Side-chain variants of a minibinder against a Mycobacteriales phosphatase domain

The starting design is a 65-residue helical minibinder that lays its first helix across a largely loop-built surface of the target, a phosphotyrosine protein phosphatase I domain-containing protein from Mycobacteriales. All structures and outcomes described here are computed predictions, plausible but unconfirmed by experiment.

Target sequence: MVLRHSTTDLSGHVGRPPSADRVRNTHTEPVNILVVCTGNICRSPIAQRMLEQRSSALGLGWTVSSAGTRAMNGHDMHPESARALRALGLDPLPFASRFLTPPLIADSDLVLCLARDHRAAARQLAPIRWRTIITLREAGLDPAVSADRNAASLDIADPLGKPAAEFDRAAAEIAEAIDAAIPVISGGL

Starting design: SRFNILESFGRYQKYYAEKYGFPELAAAVARVLERLAKAGPEEYDAIFRELERLAQRGRELAAAQ

Predicted starting complex, target first:
Amino acid sequence: MVLRHSTTDLSGHVGRPPSADRVRNTHTEPVNILVVCTGNICRSPIAQRMLEQRSSALGLGWTVSSAGTRAMNGHDMHPESARALRALGLDPLPFASRFLTPPLIADSDLVLCLARDHRAAARQLAPIRWRTIITLREAGLDPAVSADRNAASLDIADPLGKPAAEFDRAAAEIAEAIDAAIPVISGGL
Amino acid sequence: SRFNILESFGRYQKYYAEKYGFPELAAAVARVLERLAKAGPEEYDAIFRELERLAQRGRELAAAQ
């Protein structure tokens, strides 16, 4: 998928699938990615740190932030999410949770949601942005391959209230989804 | 799914009630989650309103600290 931003797409027919349509940014400008889950303490902090690391390692120049559809502002990420990040050699700090708002979406080029329910909530806040508000797993799909964009398999399950192994499972699924998404978002290397 | 949204909402409320030391609030949320586990869709609006009421109570208790 080629990331669309800074250009209005006015196609007159059935819209292209959200992850398949792109007005490709032909400049080497930084890309602002907003990652969304429910509380902004379990899943999206992990995804944020992993995307930051990959962006740095690959020289992508991305700015990554996160928010939650029902988050409280100013809280640490979950201790088990911090542990899972440290086990992968990533620094969880500094971090403070944020409530998802329309200005946060407006300031982003791409919104990556950990689940379809987050995608729906973010789209309700910014309906005209729907093409750039997708799940993380969608972002990794080959745009040339038709796929069900409503499949339950697009969700990364919430580990809150579950054993530590579920946070490790969530981190592994997030890492896999990110690594599939990066070539698509960055225009394919 | 509406069930997953309600369950997640309740689990985050319980997490914060425990973190801030409001055991009666955490217990109230736990009871709503038990109700949700047995509920059909016809109860989801009522369950949502109760979770919102408990979330507001949690904010009031946190602000009073």
């Amino acid at each position: 998928m080629v990331l669309r931003h800074s250009t209005t797409d006015l196609s007159g027919h059935v819209g292209r699938p959200p992850s398949a349509d792109r007005v490709r940014n032909t400049h080497t400008e930084p890309v602002n990615i907003l990652v969304v889950c429910t509380g902004n303490i379990c899943r999206s902090p992990i995804a944020q740190r992993m995307l930051e690391q990959r962006s740095s390692a690959l020289g992508l120049g991305w700015t990554v932030s996160s928010a939650g559809t029902r988050a409280m502002n100013g809280h640490d990420m979950h201790p088990e999410s911090a542990r899972a990040l440290r086990a992968l050699g990533l620094d969880p700090l500094p971090f403070a949770s944020r409530f998802l708002t329309p200005p946060l979406i407006a300031d982003s080029d791409l919104v990556l949601c950990l689940a379809r329910d987050h995608r729906a909530a973010a789209r309700q806040l910014a309906p005209i942005r729907w093409r750039t508000i997708i799940t993380l797993r969608e972002a990794g799909l080959d745009p040339a391959v038709s796929a069900d964009r409503n499949a339950a398999s697009l969700d990364i399950a919430d580990p809150l209230g579950k054993p530590a192994a579920e946070f490790d499972r969530a981190a592994a699924e997030i890492a896999e989804a990110i690594d599939a998404a990066i070539p698509v978002i960055s225009g394919g290397l | 799914s509406r069930f997953n949204i309600l369950e997640s909402f309740g689990r985050y409320q319980k997490y914060y009630a425990e973190k801030y030391g409001f055991p009666e609030l955490a217990a109230a949320v736990a009871r709503v989650l038990e109700r949700l586990a047995k509920a059909g869709p016809e109860e989801y609006d009522a369950i949502f309103r109760e979770l919102e009421r408990l979330a507001q109570r949690g904010r009031e208790l946190a602000a009073a600290q």

At one end of the interface, binder S1 and I5 meet target D117. In the middle, binder S8, R11, Y12 and Y15 engage the target loops around T38 and L160, while binder F9 rests on target R70. At the far end, binder Y16 and Y20 reach target H75.

Trial 1. Y20W enlarges a first-helix tyrosine that lies against target H75 and hydrogen-bonds to it. The sequence containing Y20W is predicted to bind about as tightly as the start. Tryptophan loses that bond but touches target M72 as well as H75, and binder S8 and R59 gain contacts with target T38 and M72, respectively. These changes may offset one another.

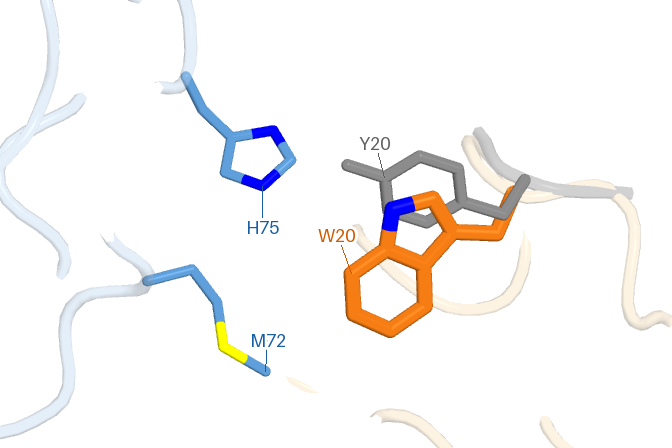
Y20W beside target M72 and H75, with the old side chain gray, the new one orange and target residues blue. These views use one predicted model apiece and draw its polar contacts as dashes; a bond that most other predictions lack is treated as absent in the text.

Trial 2. I5M replaces an isoleucine that leans on target D117 early in the first helix. Predicted affinity turns out essentially unchanged. Methionine keeps the same contact, suggesting that the two nonpolar shapes serve equally here.

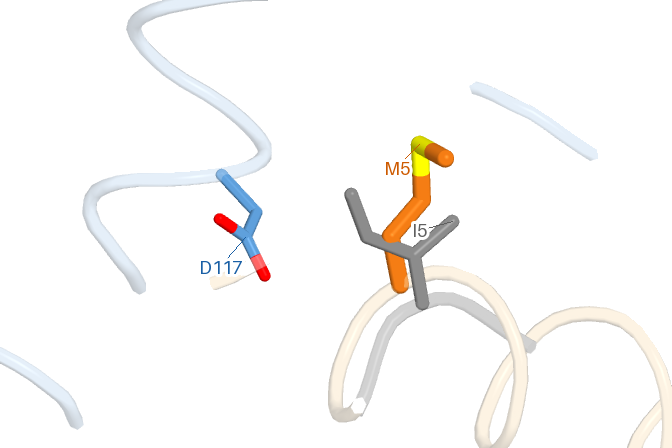
I5M beside target D117.

Trial 3. Y12F removes the hydroxyl from a central tyrosine that touches target T38, G39, I41, D158 and L160 and hydrogen-bonds to D158. The mutation weakens predicted binding. The variant cannot be placed reliably, but one interpretation is that a bulky ring is harder to accommodate without its hydrogen bond.

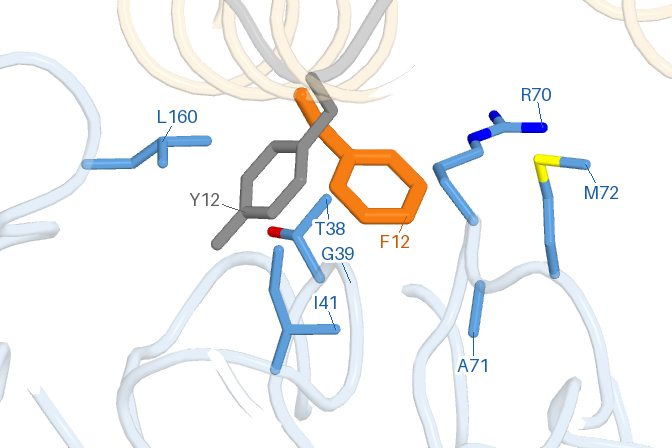
Y12F among target residues including T38, G39, I41 and L160.

Trial 4. Y15T shortens a first-helix residue whose ring contacts target I41, H78 and L160. Benchmarked against the best design so far, the variant ranks far lower for predicted binding. No dependable arrangement emerges, perhaps because threonine is too small to span these three side chains.

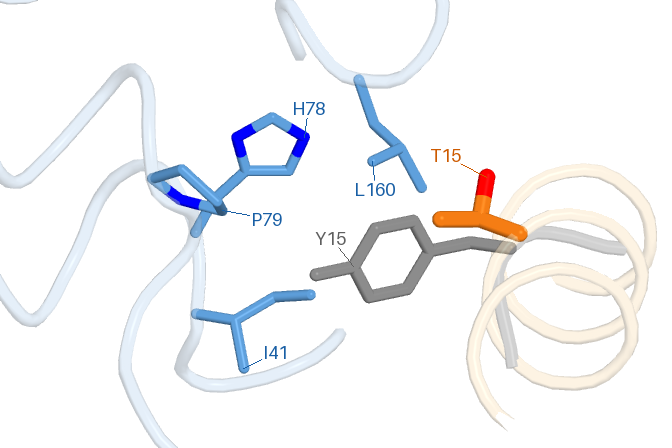
Y15T laid onto the earlier design's pose, with target I41, H78, P79 and L160.

Trial 5. S1K alters the binder's first residue, which makes a backbone hydrogen bond with target D117. According to the prediction, the variant binds much like the best design so far. Lysine holds no lasting contact, although binder Y16 and Y20 gain interactions around target M72, which may compensate.

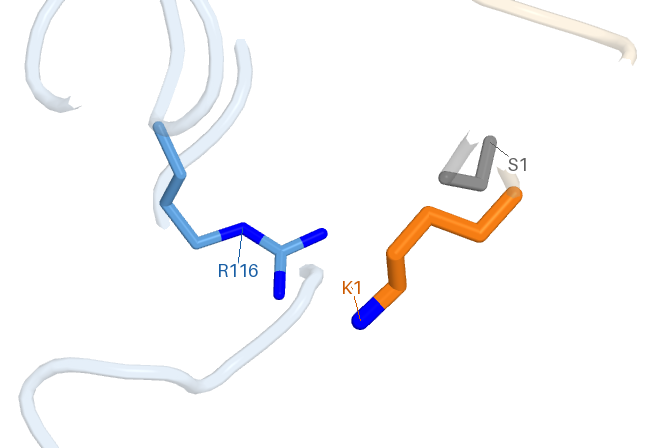
S1K near target R116.

Trial 6. F9L exchanges the ring resting on target R70 for a smaller aliphatic group. Judged against the best design so far, it confers no appreciable change in modelled binding. Leucine only grazes the arginine, so close aromatic contact appears dispensable.

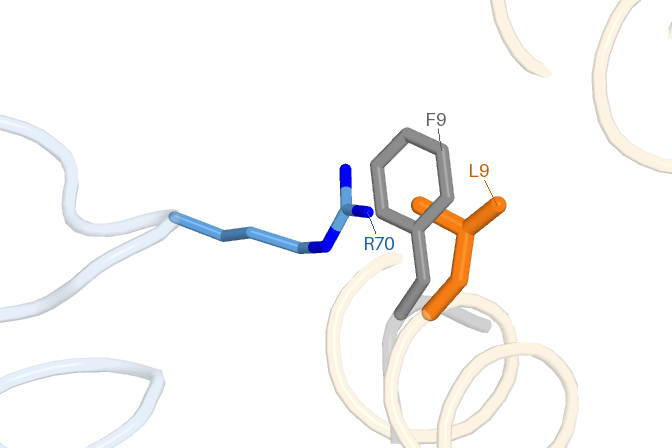
F9L beside target R70.

Trial 7. Y12I puts a branched aliphatic residue in place of the central tyrosine, which sits between the target's T38 and L160 loops and hydrogen-bonds to D158. The sequence containing Y12I is predicted to bind far more tightly, and the mutation is carried forward. Isoleucine gives up the bond but still touches target G39, I41 and L160, while binder S8 settles against target T38. Taken with Y12F, this suggests that the benefit comes from a compact shape rather than from simply removing the hydroxyl.

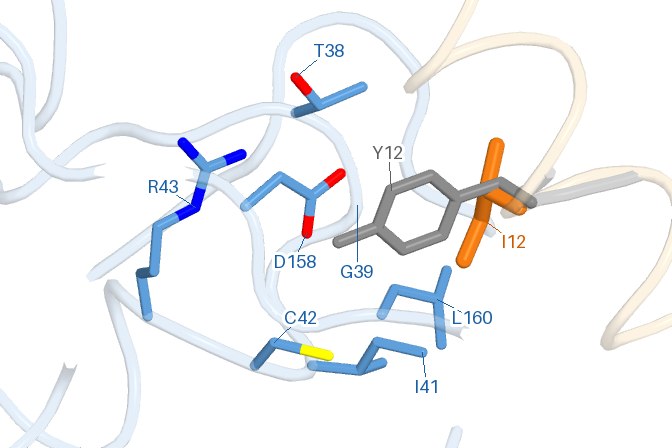
Y12I among target residues including G39, I41, D158 and L160.

Trial 8. R2Y changes an arginine at the start of the first helix that has no persistent target contact. Computed affinity turns out lower than for the Y12I design. Tyrosine also stays clear of the target, so the contacts do not explain the loss.

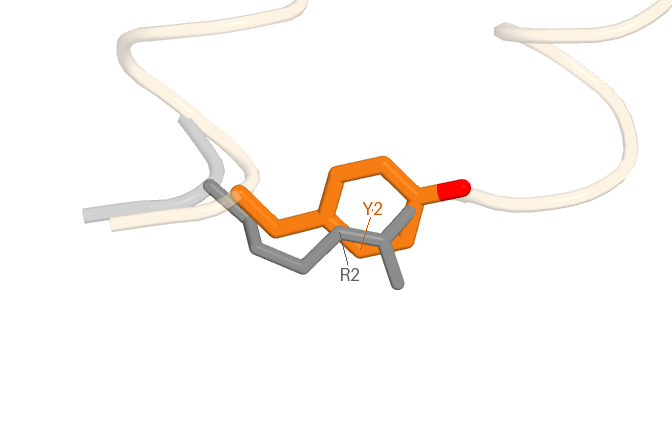
R2Y, with no target residue close enough to be drawn.

Trial 9. Y16S removes a first-helix ring that lies against target M72 and H75. The mutation greatly weakens predicted binding. The binder's placement becomes uncertain, plausibly because serine retains a hydroxyl but none of the broad surface that covers these residues.

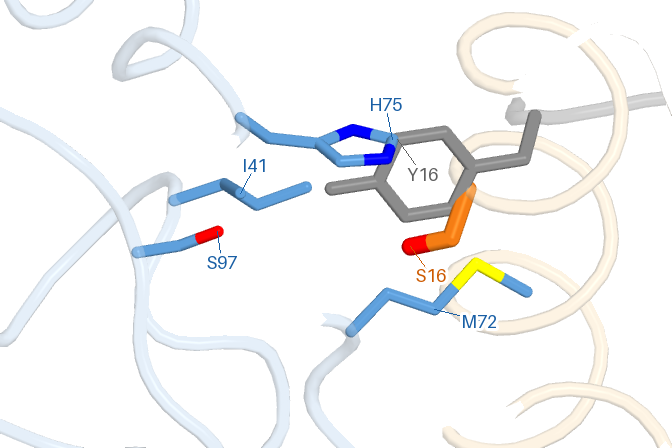
Y16S with target I41, M72, H75 and S97.

Trial 10. S8Q lengthens a serine that touches target T38 and hydrogen-bonds to target D158. Against the best design so far, the variant ranks lower for modelled binding. Glutamine bonds to target T38 and R43 instead, and binder I12 trades its contact with target I41 for T38. The short link to the aspartate may suit this space better than the new bonds from a longer, more flexible side chain.

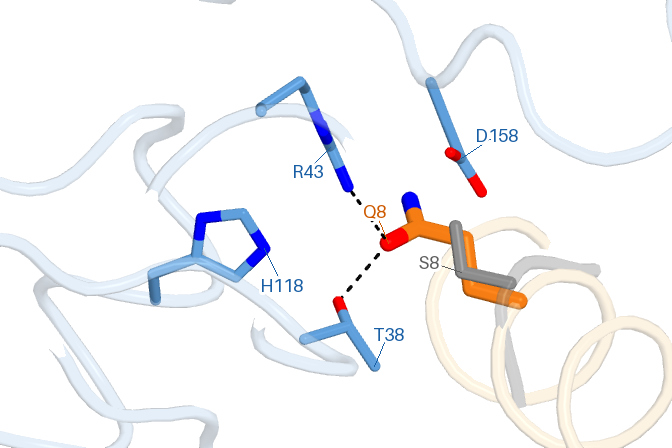
S8Q with target T38, R43, H118 and D158.

Trial 11. F9E introduces a negative charge where the phenylalanine meets target R70. According to the prediction, the variant binds worse than the best design so far. Glutamate forms a salt bridge with the arginine, but binder S8 loses its bond to target D158 and binder I12 shifts from target I41 to T38. The disturbance nearby may cost more than the charge pair returns.

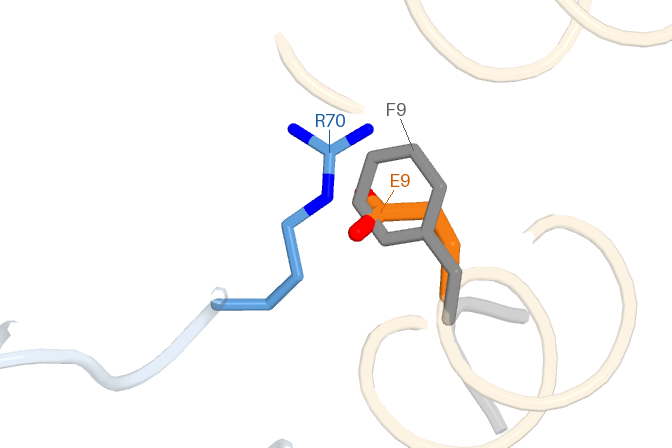
F9E beside target R70.

Trial 12. Y15Q substitutes a flexible amide for the ring spanning target I41, H78 and L160. Judged against the best design so far, it confers greatly diminished predicted binding. As with threonine, the complex is poorly defined, suggesting that a longer polar side chain still cannot replace the aromatic surface.

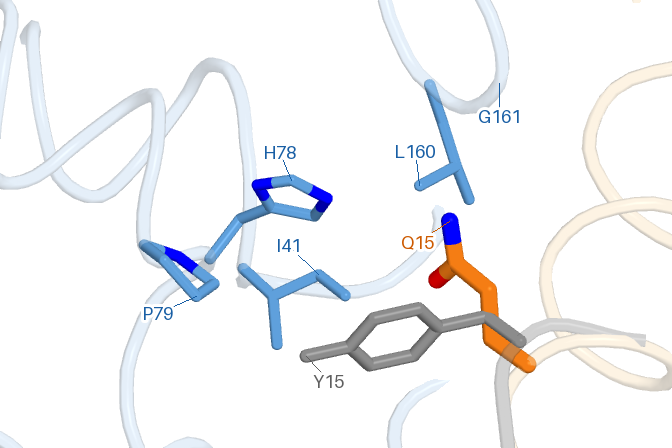
Y15Q laid onto the earlier design's pose, with target residues including I41, H78 and L160.

Trial 13. I5D makes the nonpolar residue next to target D117 acidic. The sequence containing I5D is predicted to bind far more tightly, and the mutation is kept alongside Y12I. Aspartate forms a salt bridge with target R70 and stays against D117, adding a backbone hydrogen bond to it. These interactions, which neither isoleucine nor methionine makes, probably outweigh the repulsion between the neighbouring acids.

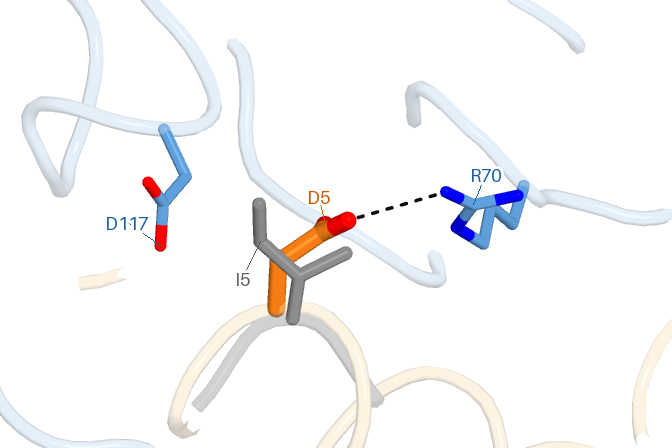
I5D with target R70 and D117.

Trial 14. Y20Q replaces the tyrosine that touches and hydrogen-bonds to target H75. Predicted affinity turns out about the same as for I5D+Y12I, so the tyrosine stays. Glutamine merely brushes target M72, implying that the lost histidine contacts contribute little.

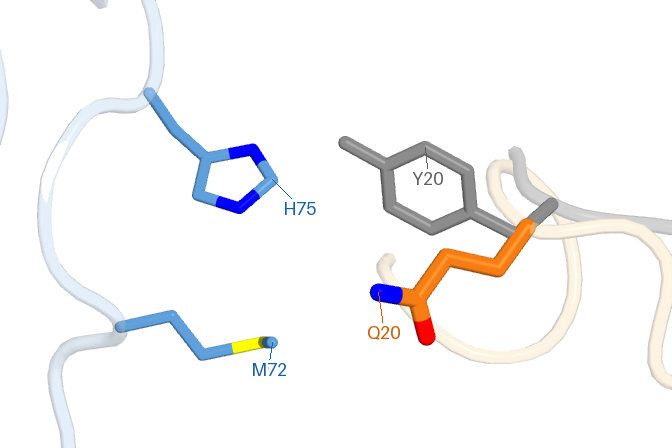
Y20Q with target M72 and H75.

Trial 15. Y16Q places an amide where the tyrosine covers target M72 and H75. The mutation sharply weakens modelled binding. No trustworthy binding geometry results. Serine and glutamine differ in length yet fare alike, which points to the missing ring as the cause.

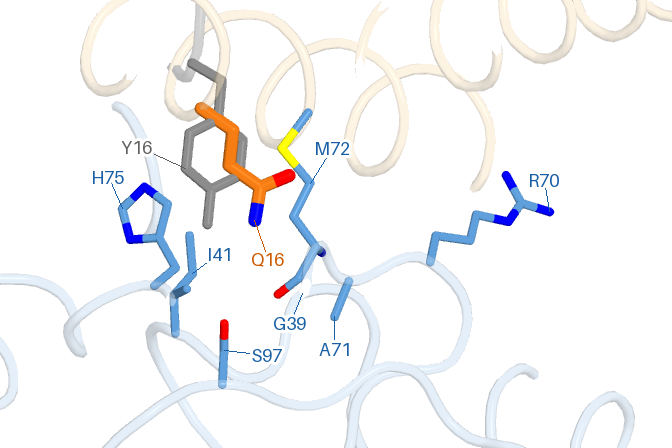
Y16Q among target residues including I41, A71, M72 and H75.

Trial 16. F9Y adds a hydroxyl to the ring lying on target R70. Benchmarked against the best design so far, the variant ranks about equally for predicted binding and is not kept. Tyrosine preserves the contact without adding a hydrogen bond to the target. The charge on binder D5 is no longer close to that of target D117, with no evident benefit.

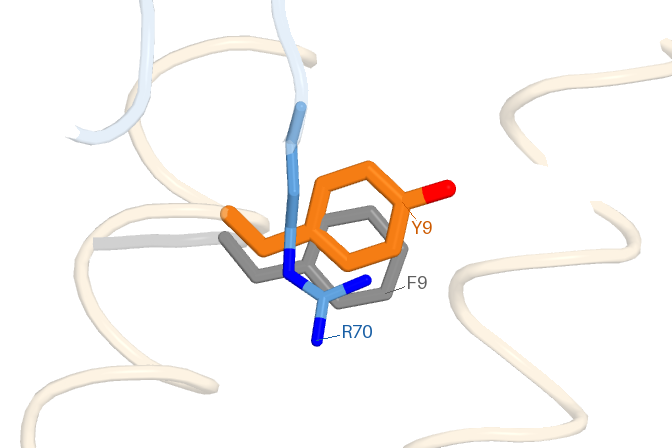
F9Y beside target R70.

Trial 17. F48D changes a third-helix phenylalanine that makes only glancing contact with target R70. According to the prediction, the variant binds better than the best design so far, and the mutation is carried forward. Aspartate adds a salt bridge to the arginine, the likely source of the gain. Binder I12 again moves from target I41 to T38, so that shift alone is unlikely to explain the losses with S8Q and F9E. Unlike those variants, this one retains the hydrogen bond from binder S8 to target D158.

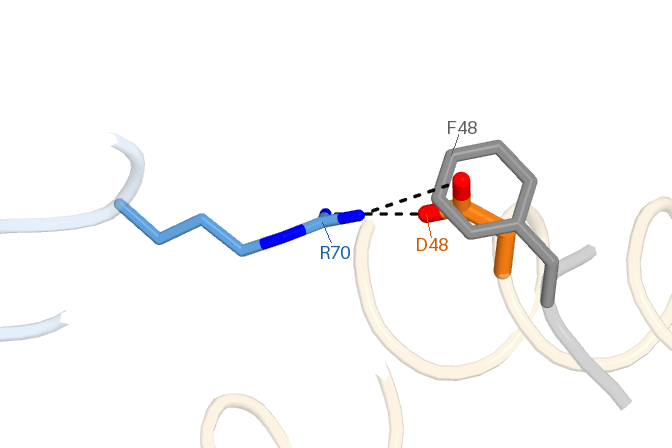
F48D beside target R70.

Trial 18. Y20Q is now made with F48D present, again replacing the tyrosine bonded to target H75. Judged against the best design so far, it confers no clear change in predicted binding and is not kept. Glutamine only just reaches the histidine, consistent with a minor role for this position.

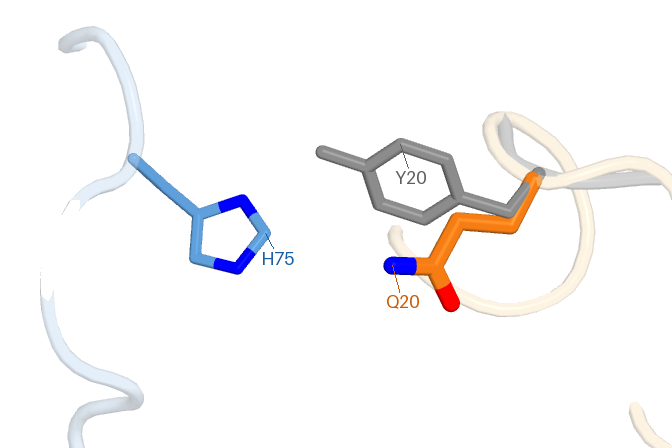
Y20Q beside target H75.

The best design overall is I5D+Y12I+F48D, which ranks far above the start for predicted binding and has a confidently modelled interface.

Final design: SRFNDLESFGRIQKYYAEKYGFPELAAAVARVLERLAKAGPEEYDAIDRELERLAQRGRELAAAQ

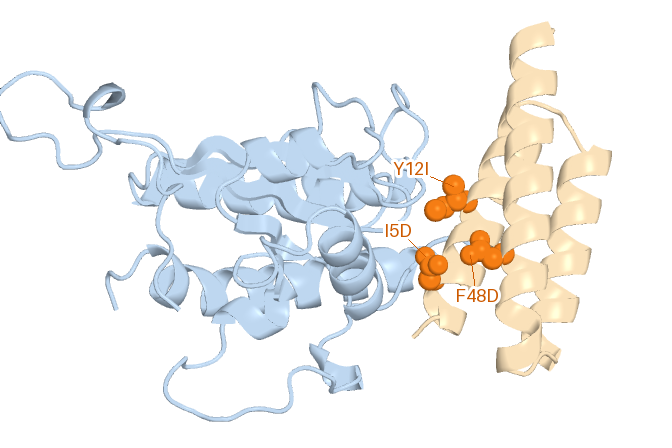
The final complex, with the target pale blue, the binder pale orange and the side chains that differ from the start as orange spheres.

Against this target, the predictions favor a helix carrying two aromatic anchors, Y15 against target I41, H78 and L160, and Y16 against target M72 and H75. Beside them they favor a compact hydrophobic residue at binder position 12, with isoleucine preferred to either ring tried, and a small hydrogen-bond donor at position 8 facing target D158. They also favor acidic residues around target R70, supplied by binder D5 and D48. The unmutated binder E52 joins them in the final model, although its contribution is untested.

The predictions disfavor small or flexible polar replacements at binder positions 15 and 16, glutamine at 8 and, for unclear reasons, tyrosine at 2. Glutamate at 9 is also disfavored, suggesting that a salt bridge to target R70 helps only when suitably placed. Binder positions 1 and 20 tolerate the substitutions tried, as does position 9 when it holds leucine or an aromatic residue.